# Working through a nanobody interface with a helix-turn-helix regulator

The target, a helix-turn-helix transcriptional regulator from Neisseriaceae: MKINEKIKWIRERSGLSQEGMAEKLGLATSTYSKMEQGRINISLQRLEKIASILGMNTVDLLENGGHLVCLVSENNSSNYYGVSAELSAELERYKLMLQHKDELIEKQRELLEQQKRELAALNEIIALMKGRSS

The starting nanobody: QVQLVESGGGSAQPGGSLRLSCAVSGSISKIYNLGWFRQAPGKQRELVARIAVSNGLINYADSVKGRFTISRDNGWNTVYLQSNSLKPEDSAVYYCNVIVRLYGYPDLSEYWGQGTQVTVSS

Backbone model:
Amino acid sequence: MKINEKIKWIRERSGLSQEGMAEKLGLATSTYSKMEQGRINISLQRLEKIASILGMNTVDLLENGGHLVCLVSENNSSNYYGVSAELSAELERYKLMLQHKDELIEKQRELLEQQKRELAALNEIIALMKGRSS
Amino acid sequence: QVQLVESGGGSAQPGGSLRLSCAVSGSISKIYNLGWFRQAPGKQRELVARIAVSNGLINYADSVKGRFTISRDNGWNTVYLQSNSLKPEDSAVYYCNVIVRLYGYPDLSEYWGQGTQVTVSS
């Protein structure tokens, strides 16, 4: 999900209007609306203010598909940092492994609960059969 | 998957109180937003209250400010809505809503409860 879409989505769930957001940011409502539409870029400084208003950490808004992008500068300074392609691939591999293991654990829990219910039902039948015989 | 189990709805007299509960379970890595929405017949679903989990920021609809209180259980993923000084205008189906990150999924996911009816006699 793109960051502008994520901001809109969370804003709607927070009961905040575009006008309300714009007011808190010191912007015209039309300017804020264009940010949500992806028609103008959102600076890191502005993103931090948006995150604070929405009650989120900036990192939670920036996180997308396992890549962490540390800085983007609007003033063309050289303070841009990124994660190497090798590190990004390794991180993605670990995320897929964790996802697979979580899915297996959840399926195992479901199977265990089903087996417990089946054993309880069988034990109840056995108890009824023994009660009749004694 | 994520399950939302709502309870506490029902009928009340004007000026009465109800406490709604929503228990959230599943393979959840992080919870971002916990909220209550409501929908009266013929109207759009509207926010009642929400908690931003990261910093505890709470938002209320203007129509319920001072009467309703949202809270959550620190030890369990349960969100509550204490609804005091109920009015006939509060009659609606109330929905629990959560925004979460699931284990192994890169994006945020949204879940809604099945809804619980609140009726305040006129």

The site combines helical residues, including the target's Trp9, Arg13 and Asp60, with loop residues such as Gly15, Gly55, Met56 and Glu63. All three CDRs reach it, along with the binder's framework Phe37 and Leu47. Numbering is sequential along each chain, without an antibody scheme.

All structures and outcomes here come from computation, not experiment. Each round makes swaps in the incumbent, the best binder so far; the contact partners named belong to the target.

## Round 1: p.Asn59Asp + p.Asp107Ser

Asn59 in CDR2 grazes Ser14, and Asp107 in CDR3 hydrogen-bonds to the Met1 backbone. The variant is predicted to bind less avidly than the incumbent. It has no reliable pose, so the cause is unclear, and the starting design stays.

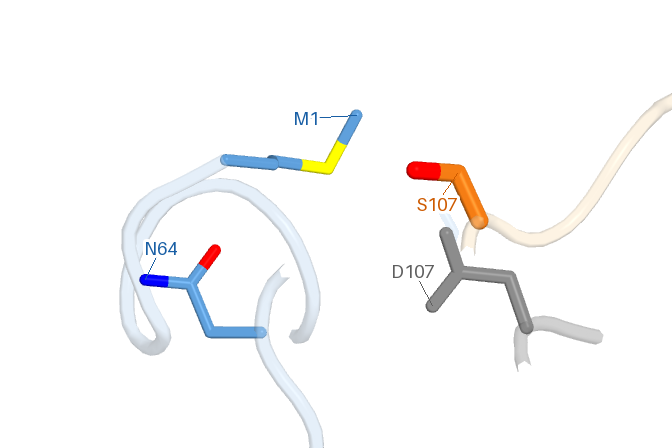
p.Asp107Ser beside target Met1 and Asn64, with the old side chain gray, the new one orange and target residues blue. The close-ups each come from a single predicted structure, whose polar contacts are dashed; the text follows the consensus of the predictions, so the two can differ.

## Round 2: p.Tyr32Phe + p.Glu110Ala

Tyr32 in CDR1 rests against Met56 and Asp60; Glu110 in CDR3 lies on Trp9 and forms a salt bridge with Arg13. The model indicates improved binding, and both swaps are kept. Phe32 retains its partners, while Ala110 sits against Trp9 and Arg13 without the bridge. The binder's Leu108 gains Ile10, and hydrogen bonding to Ser14 passes from its Arg50 to its Asn33. Shedding polar groups may suit this partly hydrophobic surface, though neither swap is isolated.

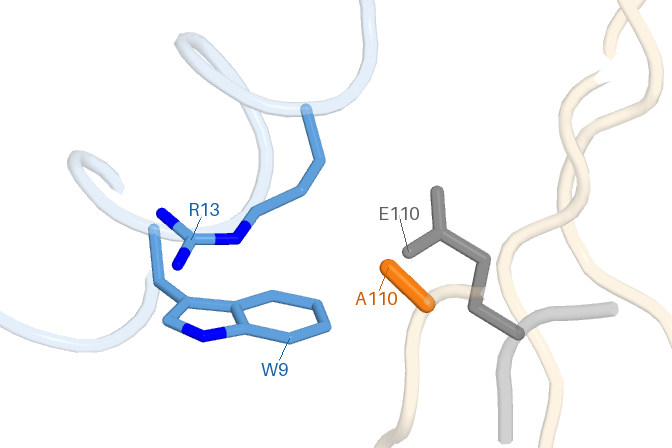
p.Glu110Ala with target Trp9 and Arg13.

## Round 3: p.Ala52Leu + p.Tyr103Glu

Ala52 in CDR2 sits against Gly55, and Tyr103 in CDR3 against the target's Glu103. The predicted association weakens sharply, and the pair is dropped. No dependable pose emerges. Leucine could crowd the target loop, or glutamate could repel its acidic neighbour.

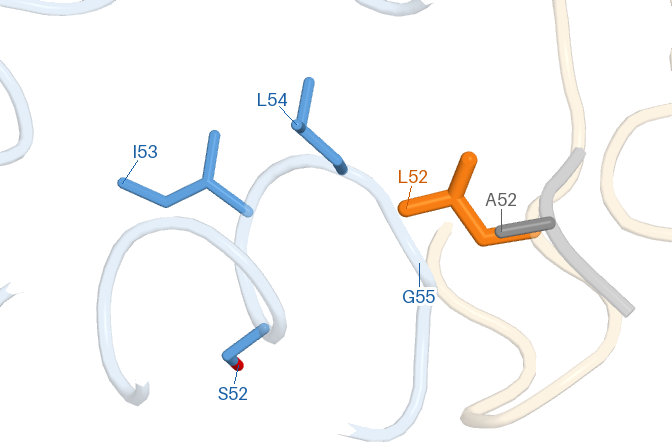
p.Ala52Leu with target Ser52, Ile53, Leu54 and Gly55.

## Round 4: p.Asn97Leu + p.Pro106Ile

In CDR3, Asn97 brushes Arg13 and Pro106 lies against Gly65. The modelled hold becomes much looser, so the incumbent stands. Without a trustworthy pose, it is only a guess that CDR3 needs proline's rigidity.

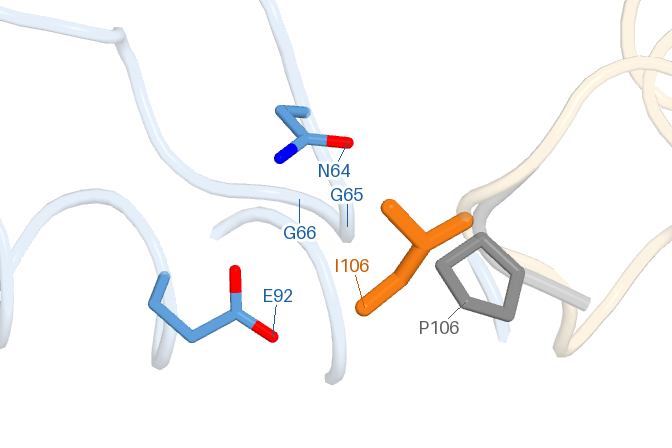
p.Pro106Ile superposed on the earlier pose, with target Asn64, Gly65, Gly66 and Glu92.

## Round 5: p.Leu108Met

Leu108 in CDR3 contacts Lys6, Trp9 and Ile10. Methionine improves the predicted grip and joins the incumbent. It keeps Trp9 and Ile10 and reaches Met56 and Asp60, though Lys6 drops out in this model. The longer, unbranched chain probably fits better between these two stretches of the target.

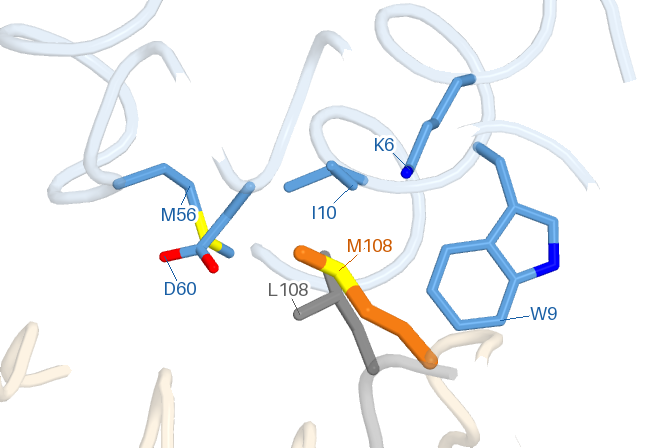
p.Leu108Met with target Lys6, Trp9, Ile10, Met56 and Asp60.

## Round 6: p.Leu57Lys

Leu57 in CDR2 leans on Ile53. The lysine variant is expected to bind far less avidly and is discarded. Its pose is uncertain, but a charge is plausibly unwelcome against that hydrophobic side chain.

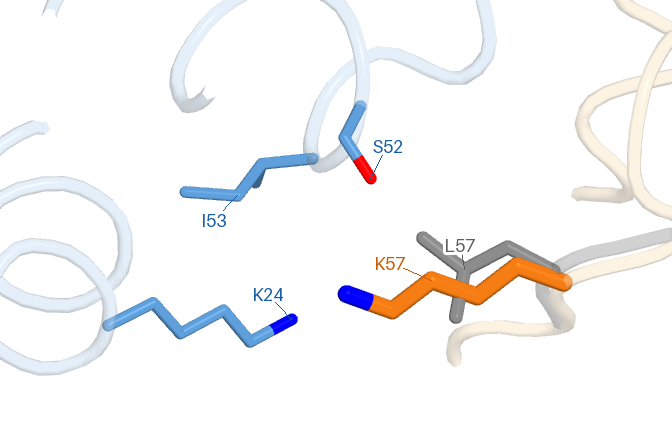
p.Leu57Lys superposed on the earlier pose, with target Lys24, Ser52 and Ile53.

## Round 7: p.Ser29Asp + p.Tyr103His

Ser29 in CDR1 has no lasting partner, while Tyr103 here touches Gln99. Computed binding is essentially unaltered, and the incumbent remains. Neither new residue makes a consistent contact, suggesting that the tyrosine's packing contributes little.

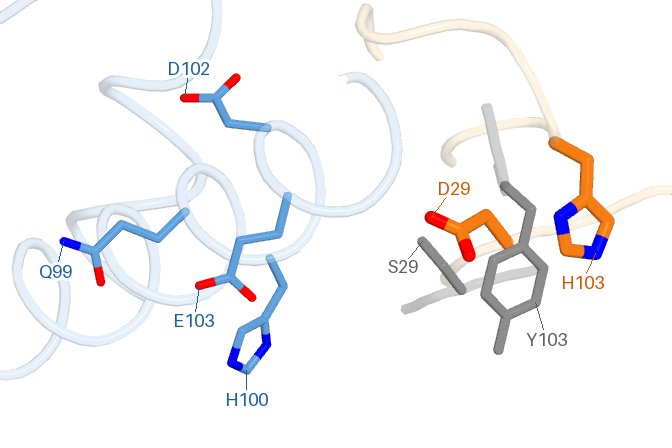
p.Tyr103His + p.Ser29Asp, with target Gln99, His100, Asp102 and Glu103.

## Round 8: p.Ser29Ile + p.Phe32Trp

Ser29 is still unengaged, and Phe32 lies against Met56 and Asp60. The modelled association is much weaker, and neither swap survives. Ile29 reaches Gln99 and Trp32 adds a hydrogen bond to Asp60, but the binder's Met108 loses Asp60. The bulkier ring may disturb shared packing, although Ile29 could also be responsible.

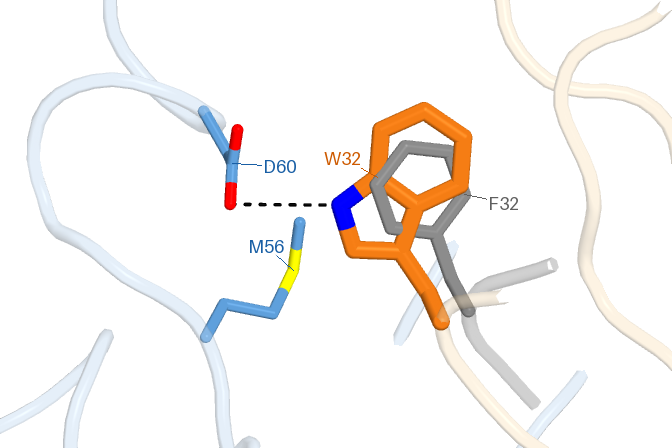
p.Phe32Trp with target Met56 and Asp60.

## Round 9: p.Lys30Arg

Lys30 in CDR1 forms a salt bridge with Asp60. Arginine gives a looser predicted hold, so lysine stays. Arg30 abandons the bridge and only skims Asp102. The binder's Asp107 gains a bridge to Lys6, but its Met108 loses Asp60, Ala110 loses Trp9 and Asn33 loses Ser14. The larger charged group seems to unsettle the wider interface.

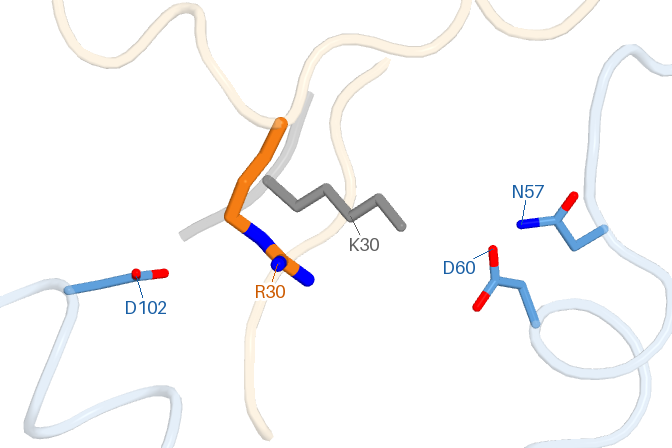
p.Lys30Arg with target Asn57, Asp60 and Asp102.

## Round 10: p.Ala52Gly + p.Leu57Val

Ala52 contacts Gly55, and Leu57 contacts Ile53. Trimming both improves the modelled grip, making this the incumbent. The new residues touch the target only lightly, but the binder's Val53 and Ser54 now make backbone-to-backbone hydrogen bonds with Gly55, while its Asn33 releases Ser14. Smaller side chains probably let the main chains approach, though the credit belongs to the pair.

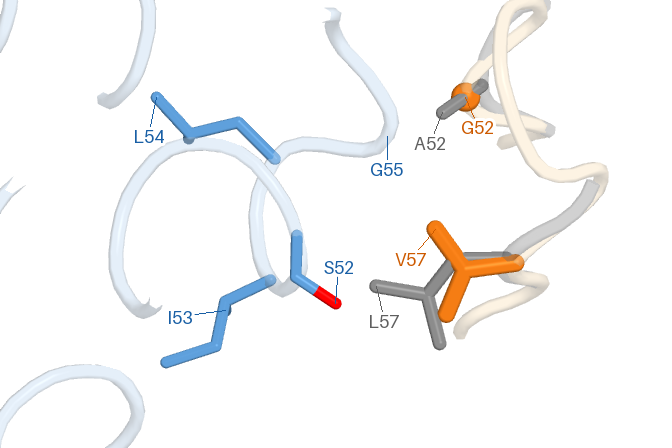
p.Leu57Val + p.Ala52Gly, the old binder superposed on the new pose, with target Ser52, Ile53, Leu54 and Gly55.

## Round 11: p.Asn33Ile + p.Leu102Ala

Asn33 in CDR1 now just brushes Ser14, and Leu102 in CDR3 has no regular partner. The variant is predicted to bind less avidly and is set aside. Ile33 packs against Ser14 and Met56, and Ala102 stays free. The binder's Phe37 and Arg50 also settle onto Ser14, but its Val53 loses the Gly55 backbone bond, which may outweigh the added packing.

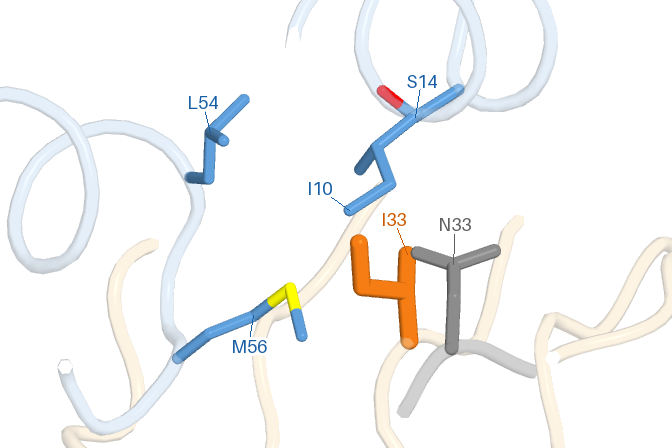
p.Asn33Ile with target Ile10, Ser14, Leu54 and Met56.

## Round 12: p.Gly52Asn + p.Arg101Asp

Gly52 lies lightly against Leu54 and Gly55; Arg101 in CDR3 forms a salt bridge with Glu63. The model indicates severely impaired binding, with no credible pose, and the incumbent stays. Charge reversal near Glu63 and crowding near Gly55 are both plausible causes.

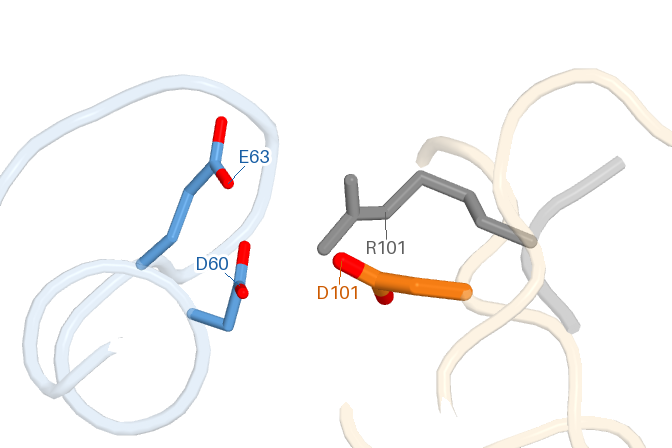
p.Arg101Asp superposed on the earlier pose, with target Asp60 and Glu63.

## Round 13: p.Asn33Ile

This time Asn33, with its faint Ser14 contact, changes alone. The predicted association weakens, and asparagine is retained. Ile33 packs against Ser14, and the binder's Val53 again loses its bond to Gly55. Isoleucine thus suffices for a setback, perhaps because its branched bulk shifts CDR2 off the target loop.

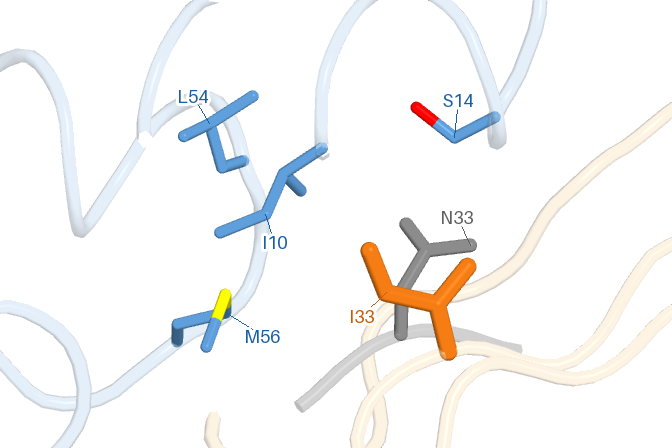
p.Asn33Ile as a single swap, with target Ile10, Ser14, Leu54 and Met56.

## Round 14: p.Ser54Ala + p.Leu102Ala

Ser54 in CDR2 bonds to the Gly55 backbone, rests on Met56 and hydrogen-bonds to Asn57; Leu102 remains free. The computed hold is neither tighter nor looser, so nothing is adopted. Ala54 loses only the Asn57 bond, and Ala102 finds no steady partner. The serine hydroxyl appears dispensable.

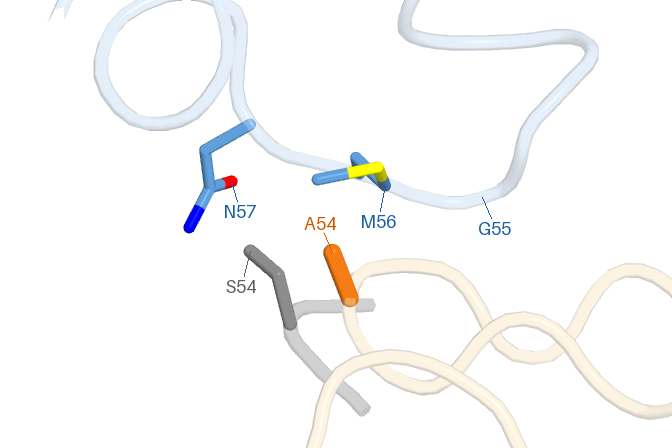
p.Ser54Ala with target Gly55, Met56 and Asn57.

## Round 15: p.Lys30Gly + p.Asn59Asp

Lys30 pairs with Asp60, and Asn59 now lies against Leu16. The predicted grip is about unchanged, and the incumbent continues. Gly30 loses contact, while Asp59 keeps Leu16 and gains a salt bridge to Lys24. One bridge may offset the other, or neither may matter much. Asp59 is tolerated here, so it need not explain round 1.

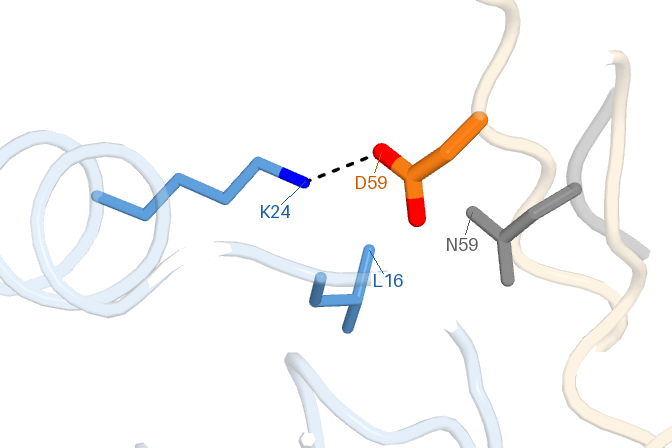
p.Asn59Asp with target Leu16 and Lys24.

## Round 16: p.Gly52Ala + p.Ser54Arg

Gly52 skims Leu54 and Gly55, while Ser54 engages Gly55, Met56 and Asn57. The variant is expected to bind less avidly and is not kept. Ala52 packs against Gly55, and Arg54 hydrogen-bonds to Asn57 and the Met56 backbone and forms a salt bridge with Glu86. Yet both main-chain bonds to Gly55 disappear. Either larger residue could be prising the loops apart.

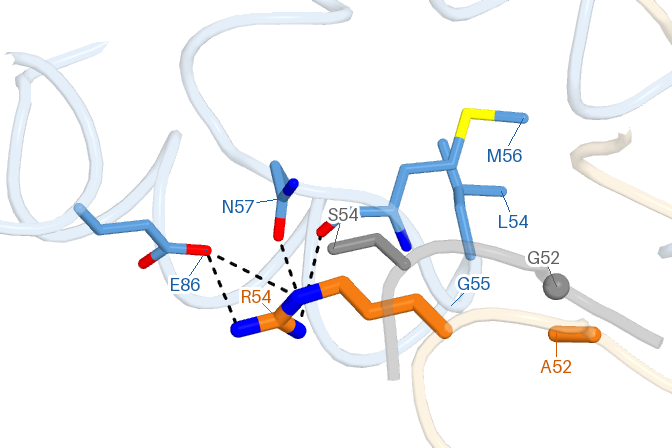
p.Ser54Arg + p.Gly52Ala, with target Leu54, Gly55, Met56, Asn57 and Glu86.

## Round 17: p.Arg50Lys

Arg50 in CDR2 lies on Leu16 and hydrogen-bonds to the Leu54 backbone. The model indicates greatly impaired binding, so arginine stays. Lys50 packs against Ser14 and Leu16 but cedes the Leu54 bond to the binder's Asn33. The binder's Val53 and Ser54 lose their Gly55 bonds, and Ser54 its Asn57 bond. The guanidinium group probably positions CDR2 in a way that charge alone cannot.

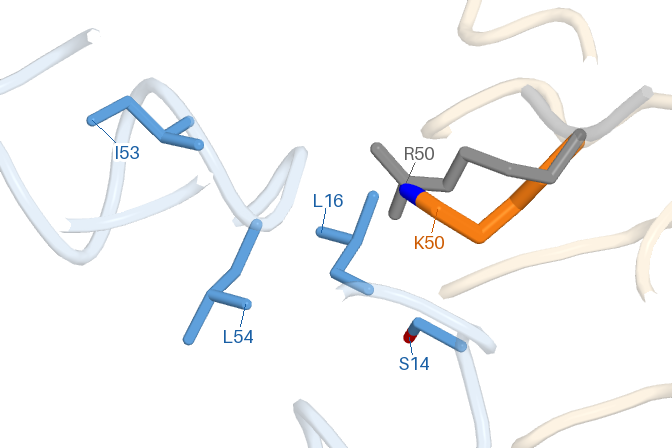
p.Arg50Lys with target Ser14, Leu16, Ile53 and Leu54.

## The resulting design

The best design comes from round 10 and carries p.Tyr32Phe + p.Ala52Gly + p.Leu57Val + p.Leu108Met + p.Glu110Ala. It is predicted to bind far better than the start, with moderate confidence in the interface.

Its sequence: QVQLVESGGGSAQPGGSLRLSCAVSGSISKIFNLGWFRQAPGKQRELVARIGVSNGVINYADSVKGRFTISRDNGWNTVYLQSNSLKPEDSAVYYCNVIVRLYGYPDMSAYWGQGTQVTVSS

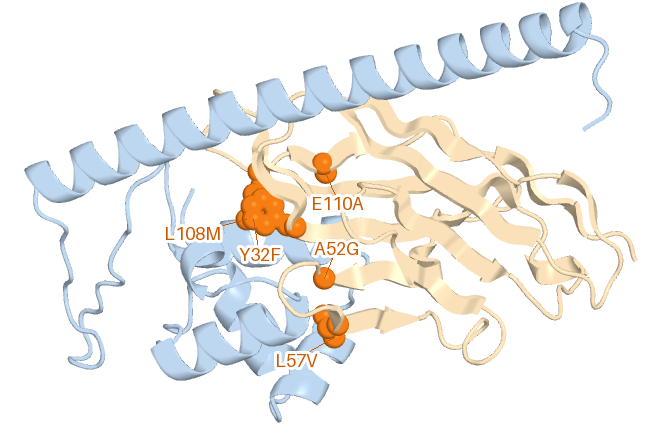
The final complex, target pale blue and binder pale orange, with side chains that differ from the start as orange spheres.

## What this target wants

The predictions favor a close main-chain fit between CDR2 and the target's Gly55. On the binder, that means arginine at 50, glycine at 52 together with valine at 57, and a small residue at 54. They also favor nonpolar cover for the target's Trp9, Ile10 and Met56 and the neighbouring Arg13, supplied by the binder's Phe32, Ile99, Met108 and Ala110, although Ile99 is never varied.

The binder's Lys30 and Arg101 complement the target's Asp60 and Glu63, though the Lys30 bridge may be replaceable. Arg101 and Pro106 look worth keeping, on evidence from paired swaps only. Binder positions 102 and 103 seem to contribute little.

The clearest things to avoid in the binder are lysine at 50 or 57, arginine at 30 and isoleucine at 33; bulk at 52 or 54 and tryptophan at 32 are suspect. In these models, extra side-chain contacts do not make up for losing the backbone bonds to the target's Gly55.